Biochemist: The target is Multifunctional methyltransferase subunit TRM112-like protein, with this sequence: MKLLTHNLLCSNVRGLRPGGGFPLRIQASDVCVRPVPFNAAFVARLVPRLRWAALLEAAESLGHPSELPPEPAPDYEGDETFLRRVHHVLLEVEVLEGFLQCPDSGRQFPISRGIPNMLLSEEEA

The starting binder is: MYEKAYEFLKKNIDDPDKLYNFNGLQILLAYLIDGKDPKKYYPIIEKALEKLKESGKPSPNIKHKIKVFDKKKDLLKEYIKENQ

The predicted pose of the binder on its target:
Amino acid sequence: MKLLTHNLLCSNVRGLRPGGGFPLRIQASDVCVRPVPFNAAFVARLVPRLRWAALLEAAESLGHPSELPPEPAPDYEGDETFLRRVHHVLLEVEVLEGFLQCPDSGRQFPISRGIPNMLLSEEEA
Amino acid sequence: MYEKAYEFLKKNIDDPDKLYNFNGLQILLAYLIDGKDPKKYYPIIEKALEKLKESGKPSPNIKHKIKVFDKKKDLLKEYIKENQ
Repeated sequence: MKLLTHNLLCSNVRGLRPGGGFPLRIQASDVCVRPVPFNAAFVARLVPRLRWAALLEAAESLGHPSELPPEPAPDYEGDETFLRRVHHVLLEVEVLEGFLQCPDSGRQFPISRGIPNMLLSEEEA
Repeated sequence: MYEKAYEFLKKNIDDPDKLYNFNGLQILLAYLIDGKDPKKYYPIIEKALEKLKESGKPSPNIKHKIKVFDKKKDLLKEYIKENQ
């Protein structure tokens, strides 16, 4: 699981308030780094679409304190060092094995072979 | 599990009440980024979301989830273009 995926996932357990079930808590048992070709323009377009605080928290929880600032600077698009750090954290850090946990319900979702299983029964959804 | 989510969406594409929980859509979203063969599943996500937007009078919560997932879909389209 890339941290881009984590930033987009939430728990859809029934009965949560709007915006509930996010961020998912990560319990990683296996983490790796896999190189991904850097695209500065693509990364720059992602930054305003991200839930930034959730990305920082996730990266810190994996032992990859990202050297990312608390917020992107106003002129971040011209900062290649910043964009390369975002690229690394967002796309190159992968959780191979572990769990995601809903912060509201405590429901756990397994991560296996880098793929989170977000499956809910009809009664849970 | 993503094959089951794909077949569920195909079977139920014309029944918005079966799509409102976003369960199948989110499974396929995760697979598009972290899985193999992401181009296969993007068209069904796009179609399912279009069907949800055309659906009757969803609750305010479902309406909000549709808007949020539409932004995720736009990001996924760009991700596939740049990384596939």

Structural biologist: All structures and changes in binding here are computed predictions, and none has been checked by measurement.

Biochemist: What happens with E to D at position 78 of the binder?

Structural biologist: E78, in helix 5, rests against target F42 and R45 and forms salt bridges with R45 and R49. The substitution is predicted to be advantageous, and this variant becomes the reference. D78 keeps only the R49 bridge, so its own contacts don't explain the gain. Binder K72 no longer sits near target R51, which may ease repulsion.

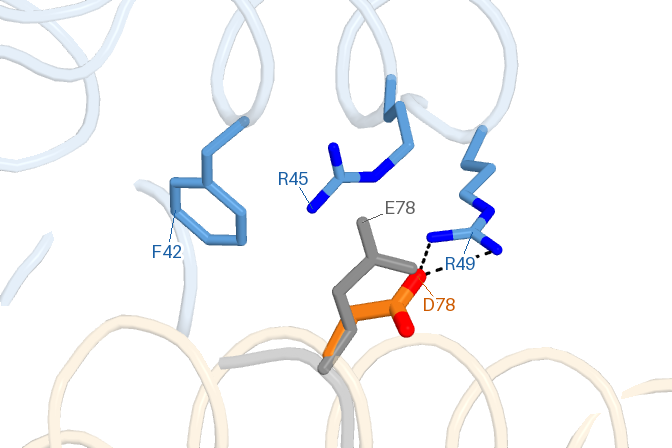
E to D at position 78 beside target F42, R45 and R49, with the old side chain gray, the new one orange and target residues blue. Each close-up shows one of several predicted models, with close polar atoms joined by dashes; the discussion ignores those that don't recur across predictions.

Biochemist: How about F to L at position 22 with D to G at position 34?

Structural biologist: Loop residue F22 grazes target N12. D34, in helix 3, touches target M1 and T5 and hydrogen-bonds to T5 and the K2 backbone. The pair is predicted to be very damaging. L22 still grazes N12, but G34 makes no lasting contact. Losing the aspartate's bonds is a plausible cause, though either substitution could contribute.

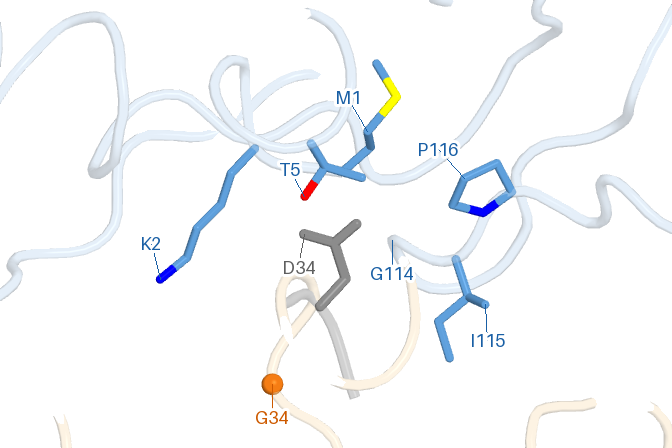
D to G at position 34, with target M1, K2 and T5.

Biochemist: And M to R at position 1 with K to I at position 72?

Structural biologist: Binder M1 touches target N117, while K72 lies against target L8 and hydrogen-bonds to its backbone. This variant is predicted to be severely damaging. The binder shifts, and R1 meets target I115 near the like-charged R113. I72 touches target L8 and R49 without the hydrogen bond. Both repulsion and the missing bond may matter.

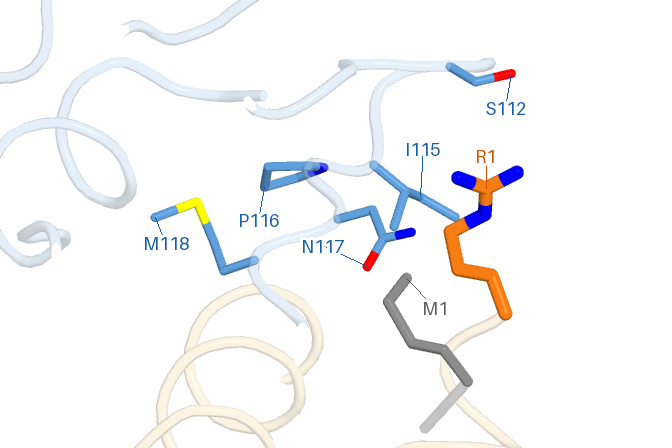
M to R at position 1, with target I115 and N117.

Biochemist: What of Q to I at position 26 with D to P at position 74?

Structural biologist: Q26 sits against target L9 and hydrogen-bonds to the C10 backbone, while D74 only brushes target R49. Together the substitutions are predicted to be highly damaging, and no reliable binding arrangement emerges. Isoleucine's side chain cannot make that bond, and proline may disrupt helix 5.

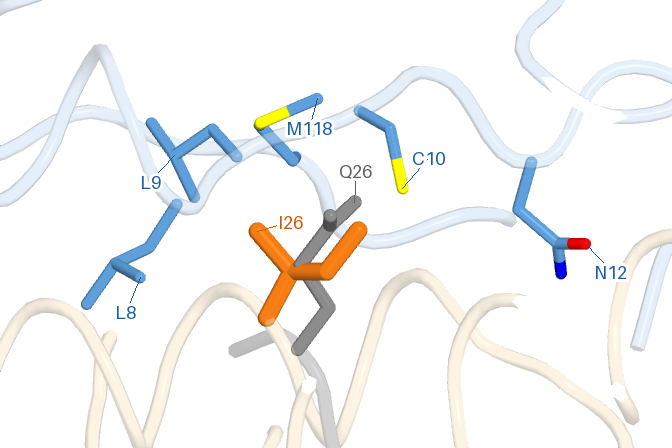
Q to I at position 26, with target L9 and C10.

Biochemist: What about D to V at position 34 with K to Y at position 72?

Structural biologist: D34 hydrogen-bonds to target K2 and T5, and K72 to target L8. Replacing both is predicted to be very damaging. In a shifted complex, V34 touches target K2 and L4, while Y72 meets L8, L46 and R49 and bonds to the R49 backbone. These contacts apparently cannot make up for the original polar ones.

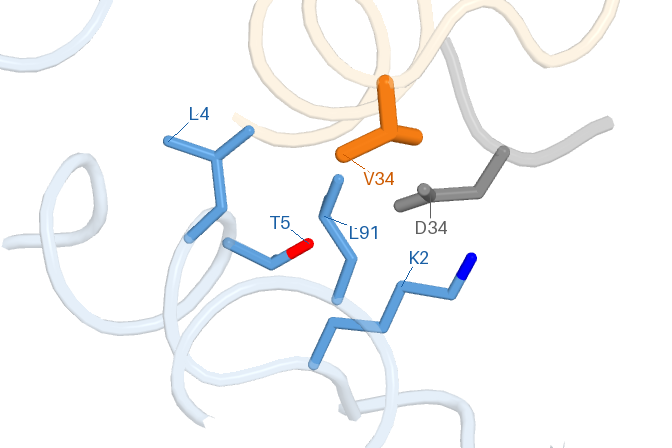
D to V at position 34 near target K2, L4 and T5, with the old binder overlaid on the new pose.

Biochemist: How does N to V at position 23 fare?

Structural biologist: N23, in helix 3, touches target L120 and hydrogen-bonds to its backbone. Valine is predicted to be strongly damaging. It contacts target L119 and L120 without that bond, and binder A30 and I33 lose touch with target L9 and K2, respectively. A polar side chain probably suits this stretch of backbone better.

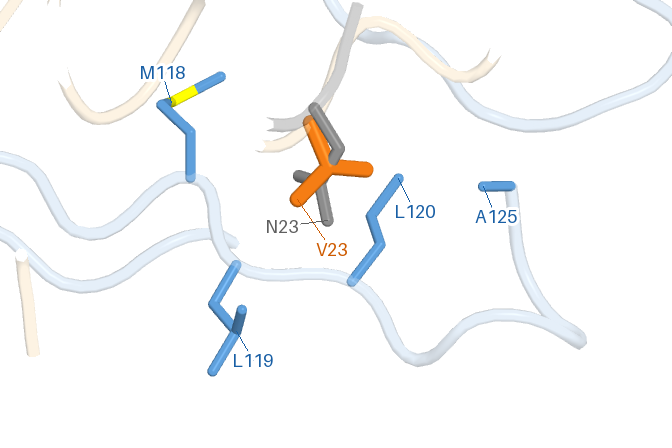
N to V at position 23, with target L119 and L120.

Biochemist: And D to N at position 34?

Structural biologist: D34 nestles against target M1 and T5, bonding to T5 and the K2 backbone. The amide is predicted to be severely damaging. N34 keeps all those contacts, so they don't explain it. My inference is that negative charge matters near the target's K2 and amino terminus.

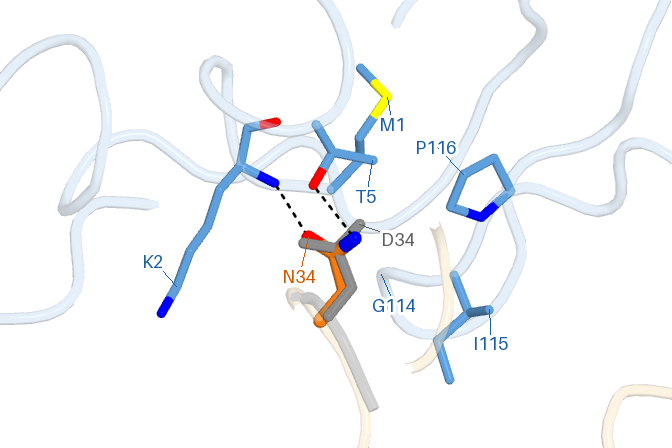
D to N at position 34, with target M1, K2 and T5.

Biochemist: What does Y to Q at position 79 do?

Structural biologist: Y79, in helix 5, lies against target L4 and F42 and hydrogen-bonds to K2. Glutamine is predicted to be very damaging, leaving the binder's placement uncertain. The aromatic ring likely covers that hydrophobic patch in a way a flexible amide cannot.

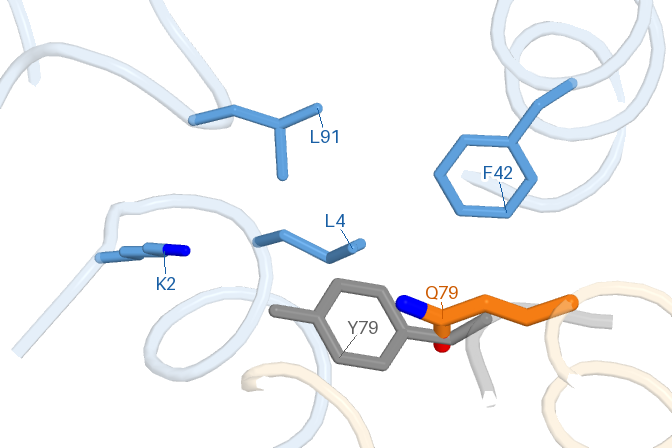
Y to Q at position 79, with target K2, L4 and F42.

Biochemist: How about K to R at position 72 with D to S at position 78?

Structural biologist: K72 touches target L8 and bonds to its backbone, and D78 pairs with target R49. The combination is predicted to be highly damaging. R72 preserves the lysine's contacts, while S78 trades the salt bridge for a hydrogen bond to target R45. Binder L29 and A30 also lose their packing. The missing charge may be responsible, but neither substitution is tried alone.

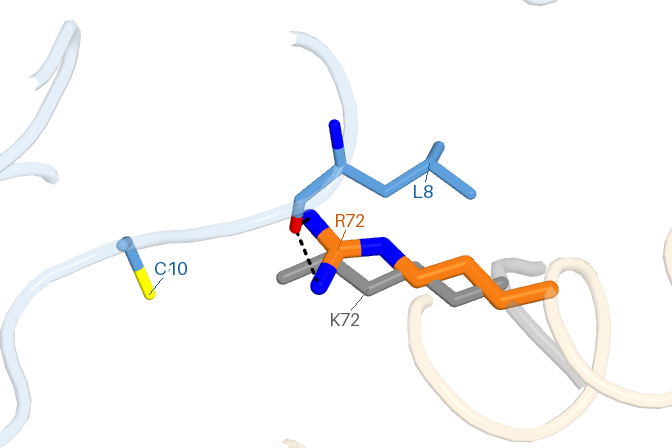
K to R at position 72, with target L8 and C10.

Biochemist: And F to S at position 22?

Structural biologist: F22 makes only glancing contact with target N12. Serine is predicted to be strongly damaging. It has no stable partner, binder N23 switches its backbone bond from target L120 to M118, and binder L29 and L75 lose target L8 and L4, respectively. The ring may help position the binder's contact surface indirectly.

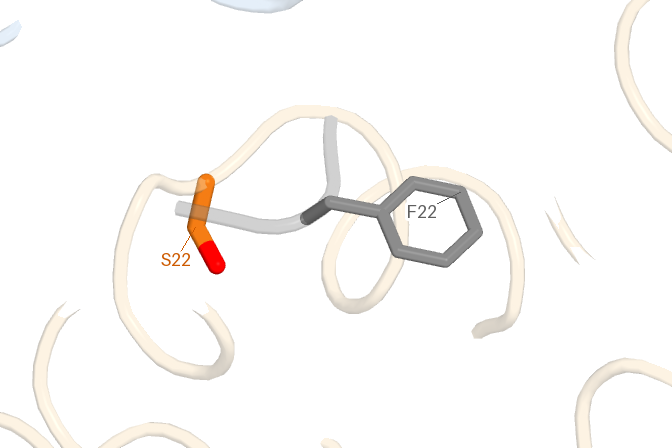
F to S at position 22, with the old binder overlaid on the new pose and no target residue close enough to draw.

Biochemist: What about K to I at position 65?

Structural biologist: K65, in helix 5, just brushes target N12. This substitution is predicted to be very damaging. I65 still brushes N12, but binder L29 and L75 come off target L8, and K72 loses its bond there. Despite new contacts elsewhere, that rearrangement around L8 may be the cost.

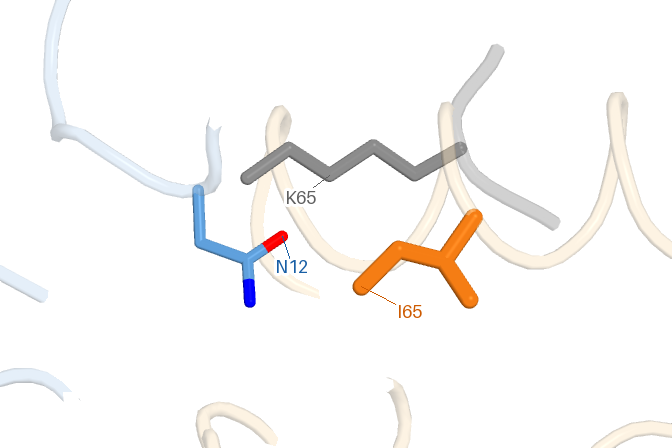
K to I at position 65 near target N12, with the old binder overlaid on the new pose.

Biochemist: What comes of M to S at position 1 with I to T at position 27?

Structural biologist: Binder M1 touches target N117, and I27, in helix 3, rests on target M118 and L119. The pair is predicted to be advantageous and joins D78 in the reference. S1 only skims N117 and L119, while T27 hydrogen-bonds to the M118 backbone. Binder N21 gains a backbone bond to target N12, though N23 loses its bond to target L120. The threonine hydroxyl plausibly helps, but I can't divide the credit.

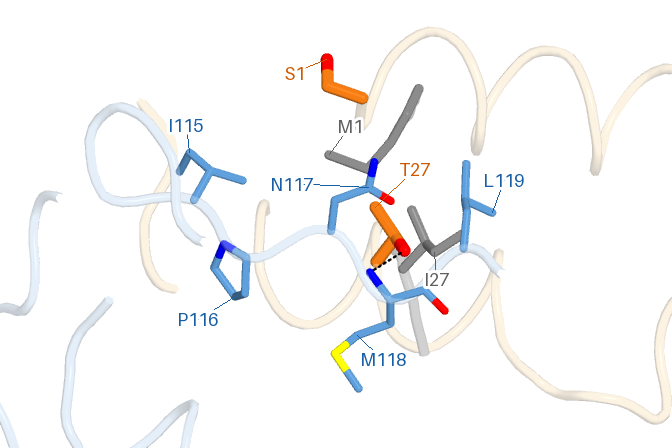
I to T at position 27 and M to S at position 1, with target N117, M118 and L119.

Biochemist: How does A to N at position 30 compare with that reference?

Structural biologist: A30, in helix 3, fits against target L9 and P116. Asparagine is predicted to be severely damaging. It touches target T5 and L9, and the new bonds from binder N21 and T27 disappear. A larger, polar side chain probably fits poorly in this snug, nonpolar spot.

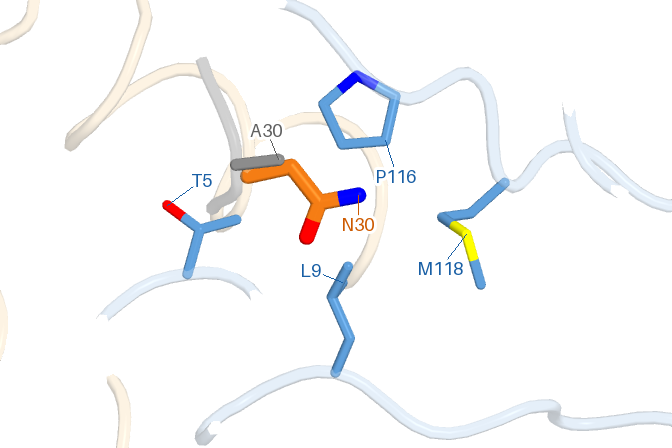
A to N at position 30, with target T5, L9 and P116.

Biochemist: And I to K at position 33 with D to N at position 34?

Structural biologist: I33 leans on target K2, L4 and T5, beside D34's bonds to K2 and T5. This variant is predicted to be highly damaging, with no dependable model of the complex. Asparagine at 34 was already costly alone, and adding positive charge near target K2 may compound that.

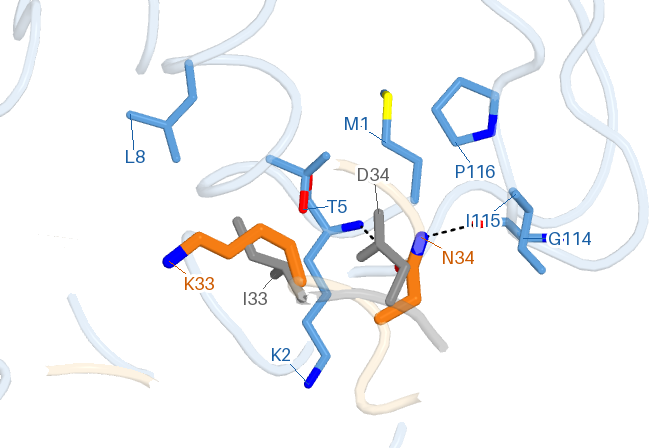
D to N at position 34 and I to K at position 33, with target M1, K2 and T5.

Biochemist: What about Y to Q at position 20?

Structural biologist: Y20, in helix 2, has no persistent contact with the target. Replacing it is predicted to be very damaging. Q20 has none either, but binder N21 loses its bond to target N12 and L29 leaves target L8, while N23 regains its bond to target L120. Direct contacts offer no explanation; perhaps the tyrosine supports the binder's fold.

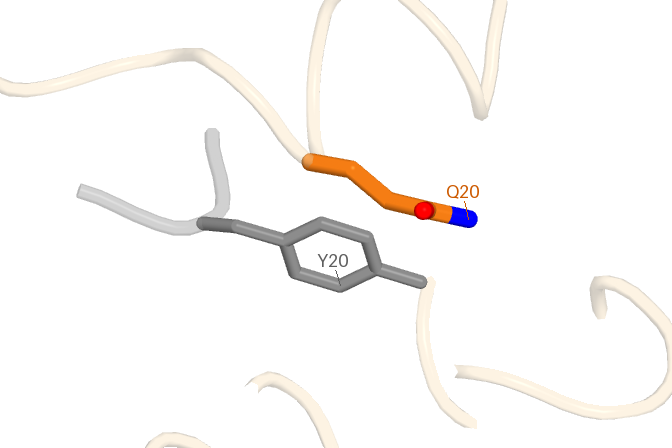
Y to Q at position 20, with no target residue close enough to draw.

Biochemist: How about E to A at position 82?

Structural biologist: E82, in helix 5, touches target F42, hydrogen-bonds to N39 and forms a salt bridge with R45. Alanine is predicted to be tolerated, with essentially no change, so the reference keeps E82. A82 retains only the F42 contact, suggesting that those polar interactions add little, perhaps because water competes for them.

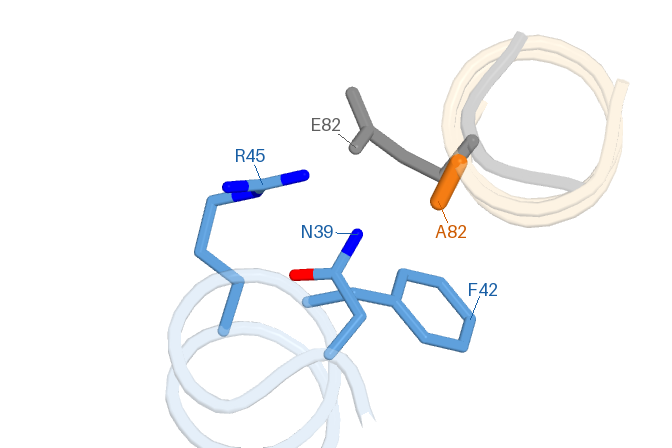
E to A at position 82, with target N39, F42 and R45.

Biochemist: What happens with A to W at position 30 and D to E at position 34?

Structural biologist: A30 touches target L9 and P116, and D34 engages target M1, K2 and T5. The two together are predicted to be strongly damaging, and the binder cannot be placed with confidence. Tryptophan is probably too bulky for the space alanine occupies.

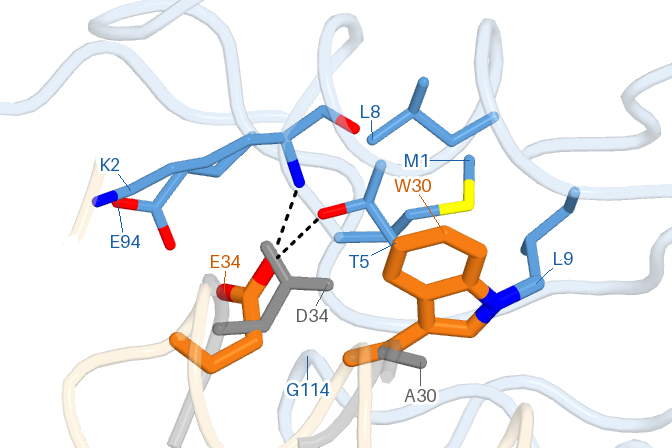
D to E at position 34 and A to W at position 30, with target K2, T5 and L9.

Biochemist: And D to E at position 34 alone?

Structural biologist: D34 again starts against target M1 and T5, bonded to T5 and the K2 backbone. Glutamate is predicted to be tolerated, about level with the reference, which stays unchanged. E34 keeps those bonds and adds a salt bridge to K2, perhaps offset by nearby target E94 and contacts lost from binder I33 and Y79. This supports a need for negative charge here and points to tryptophan as the previous variant's problem.

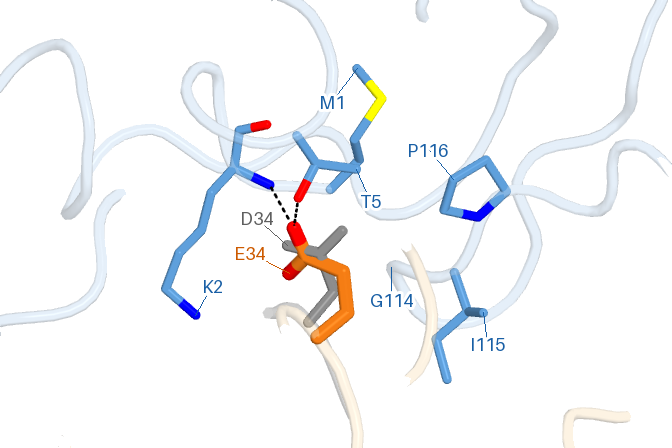
D to E at position 34, with target M1, K2 and T5.

Biochemist: Which design is best overall?

Structural biologist: The one carrying M to S at position 1, I to T at position 27 and E to D at position 78. It is predicted to bind better than the start, with a confidently modelled interface. Its sequence is: SYEKAYEFLKKNIDDPDKLYNFNGLQTLLAYLIDGKDPKKYYPIIEKALEKLKESGKPSPNIKHKIKVFDKKKDLLKDYIKENQ

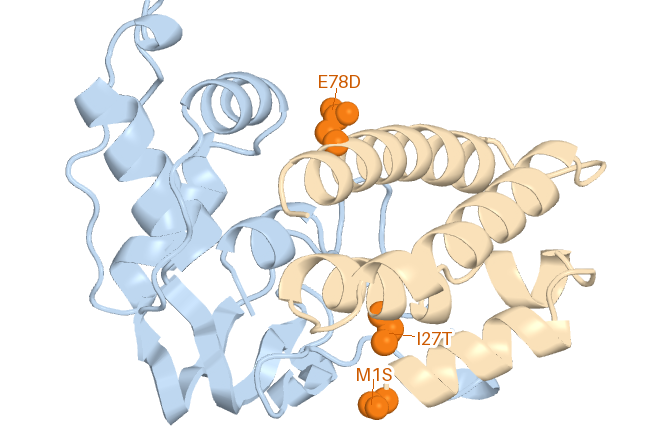
The whole final complex, with the target pale blue, the binder pale orange and side chains that differ from the start as orange spheres.

Biochemist: So what does this target want from a binder?

Structural biologist: The predictions favor helices 3 and 5 covering the target's hydrophobic L4, L8, L9 and F42, with polar side chains reaching its backbone. On binder helix 3, the clearest preferences are an acid at 34, a small residue at 30 and asparagine over valine at 23. Threonine at 27 is favored together with serine at 1. Keeping Q26 and I33 also looks sensible, though that evidence comes from paired substitutions.

On helix 5, they favor tyrosine at 79, aspartate at 78 facing target R49, and probably lysine at 72 for the target's L8 backbone. Position 82 can do without its charge. They disfavor neutralizing 34, enlarging 30, and treating binder Y20, F22 or K65 as free to change merely because they make little direct contact.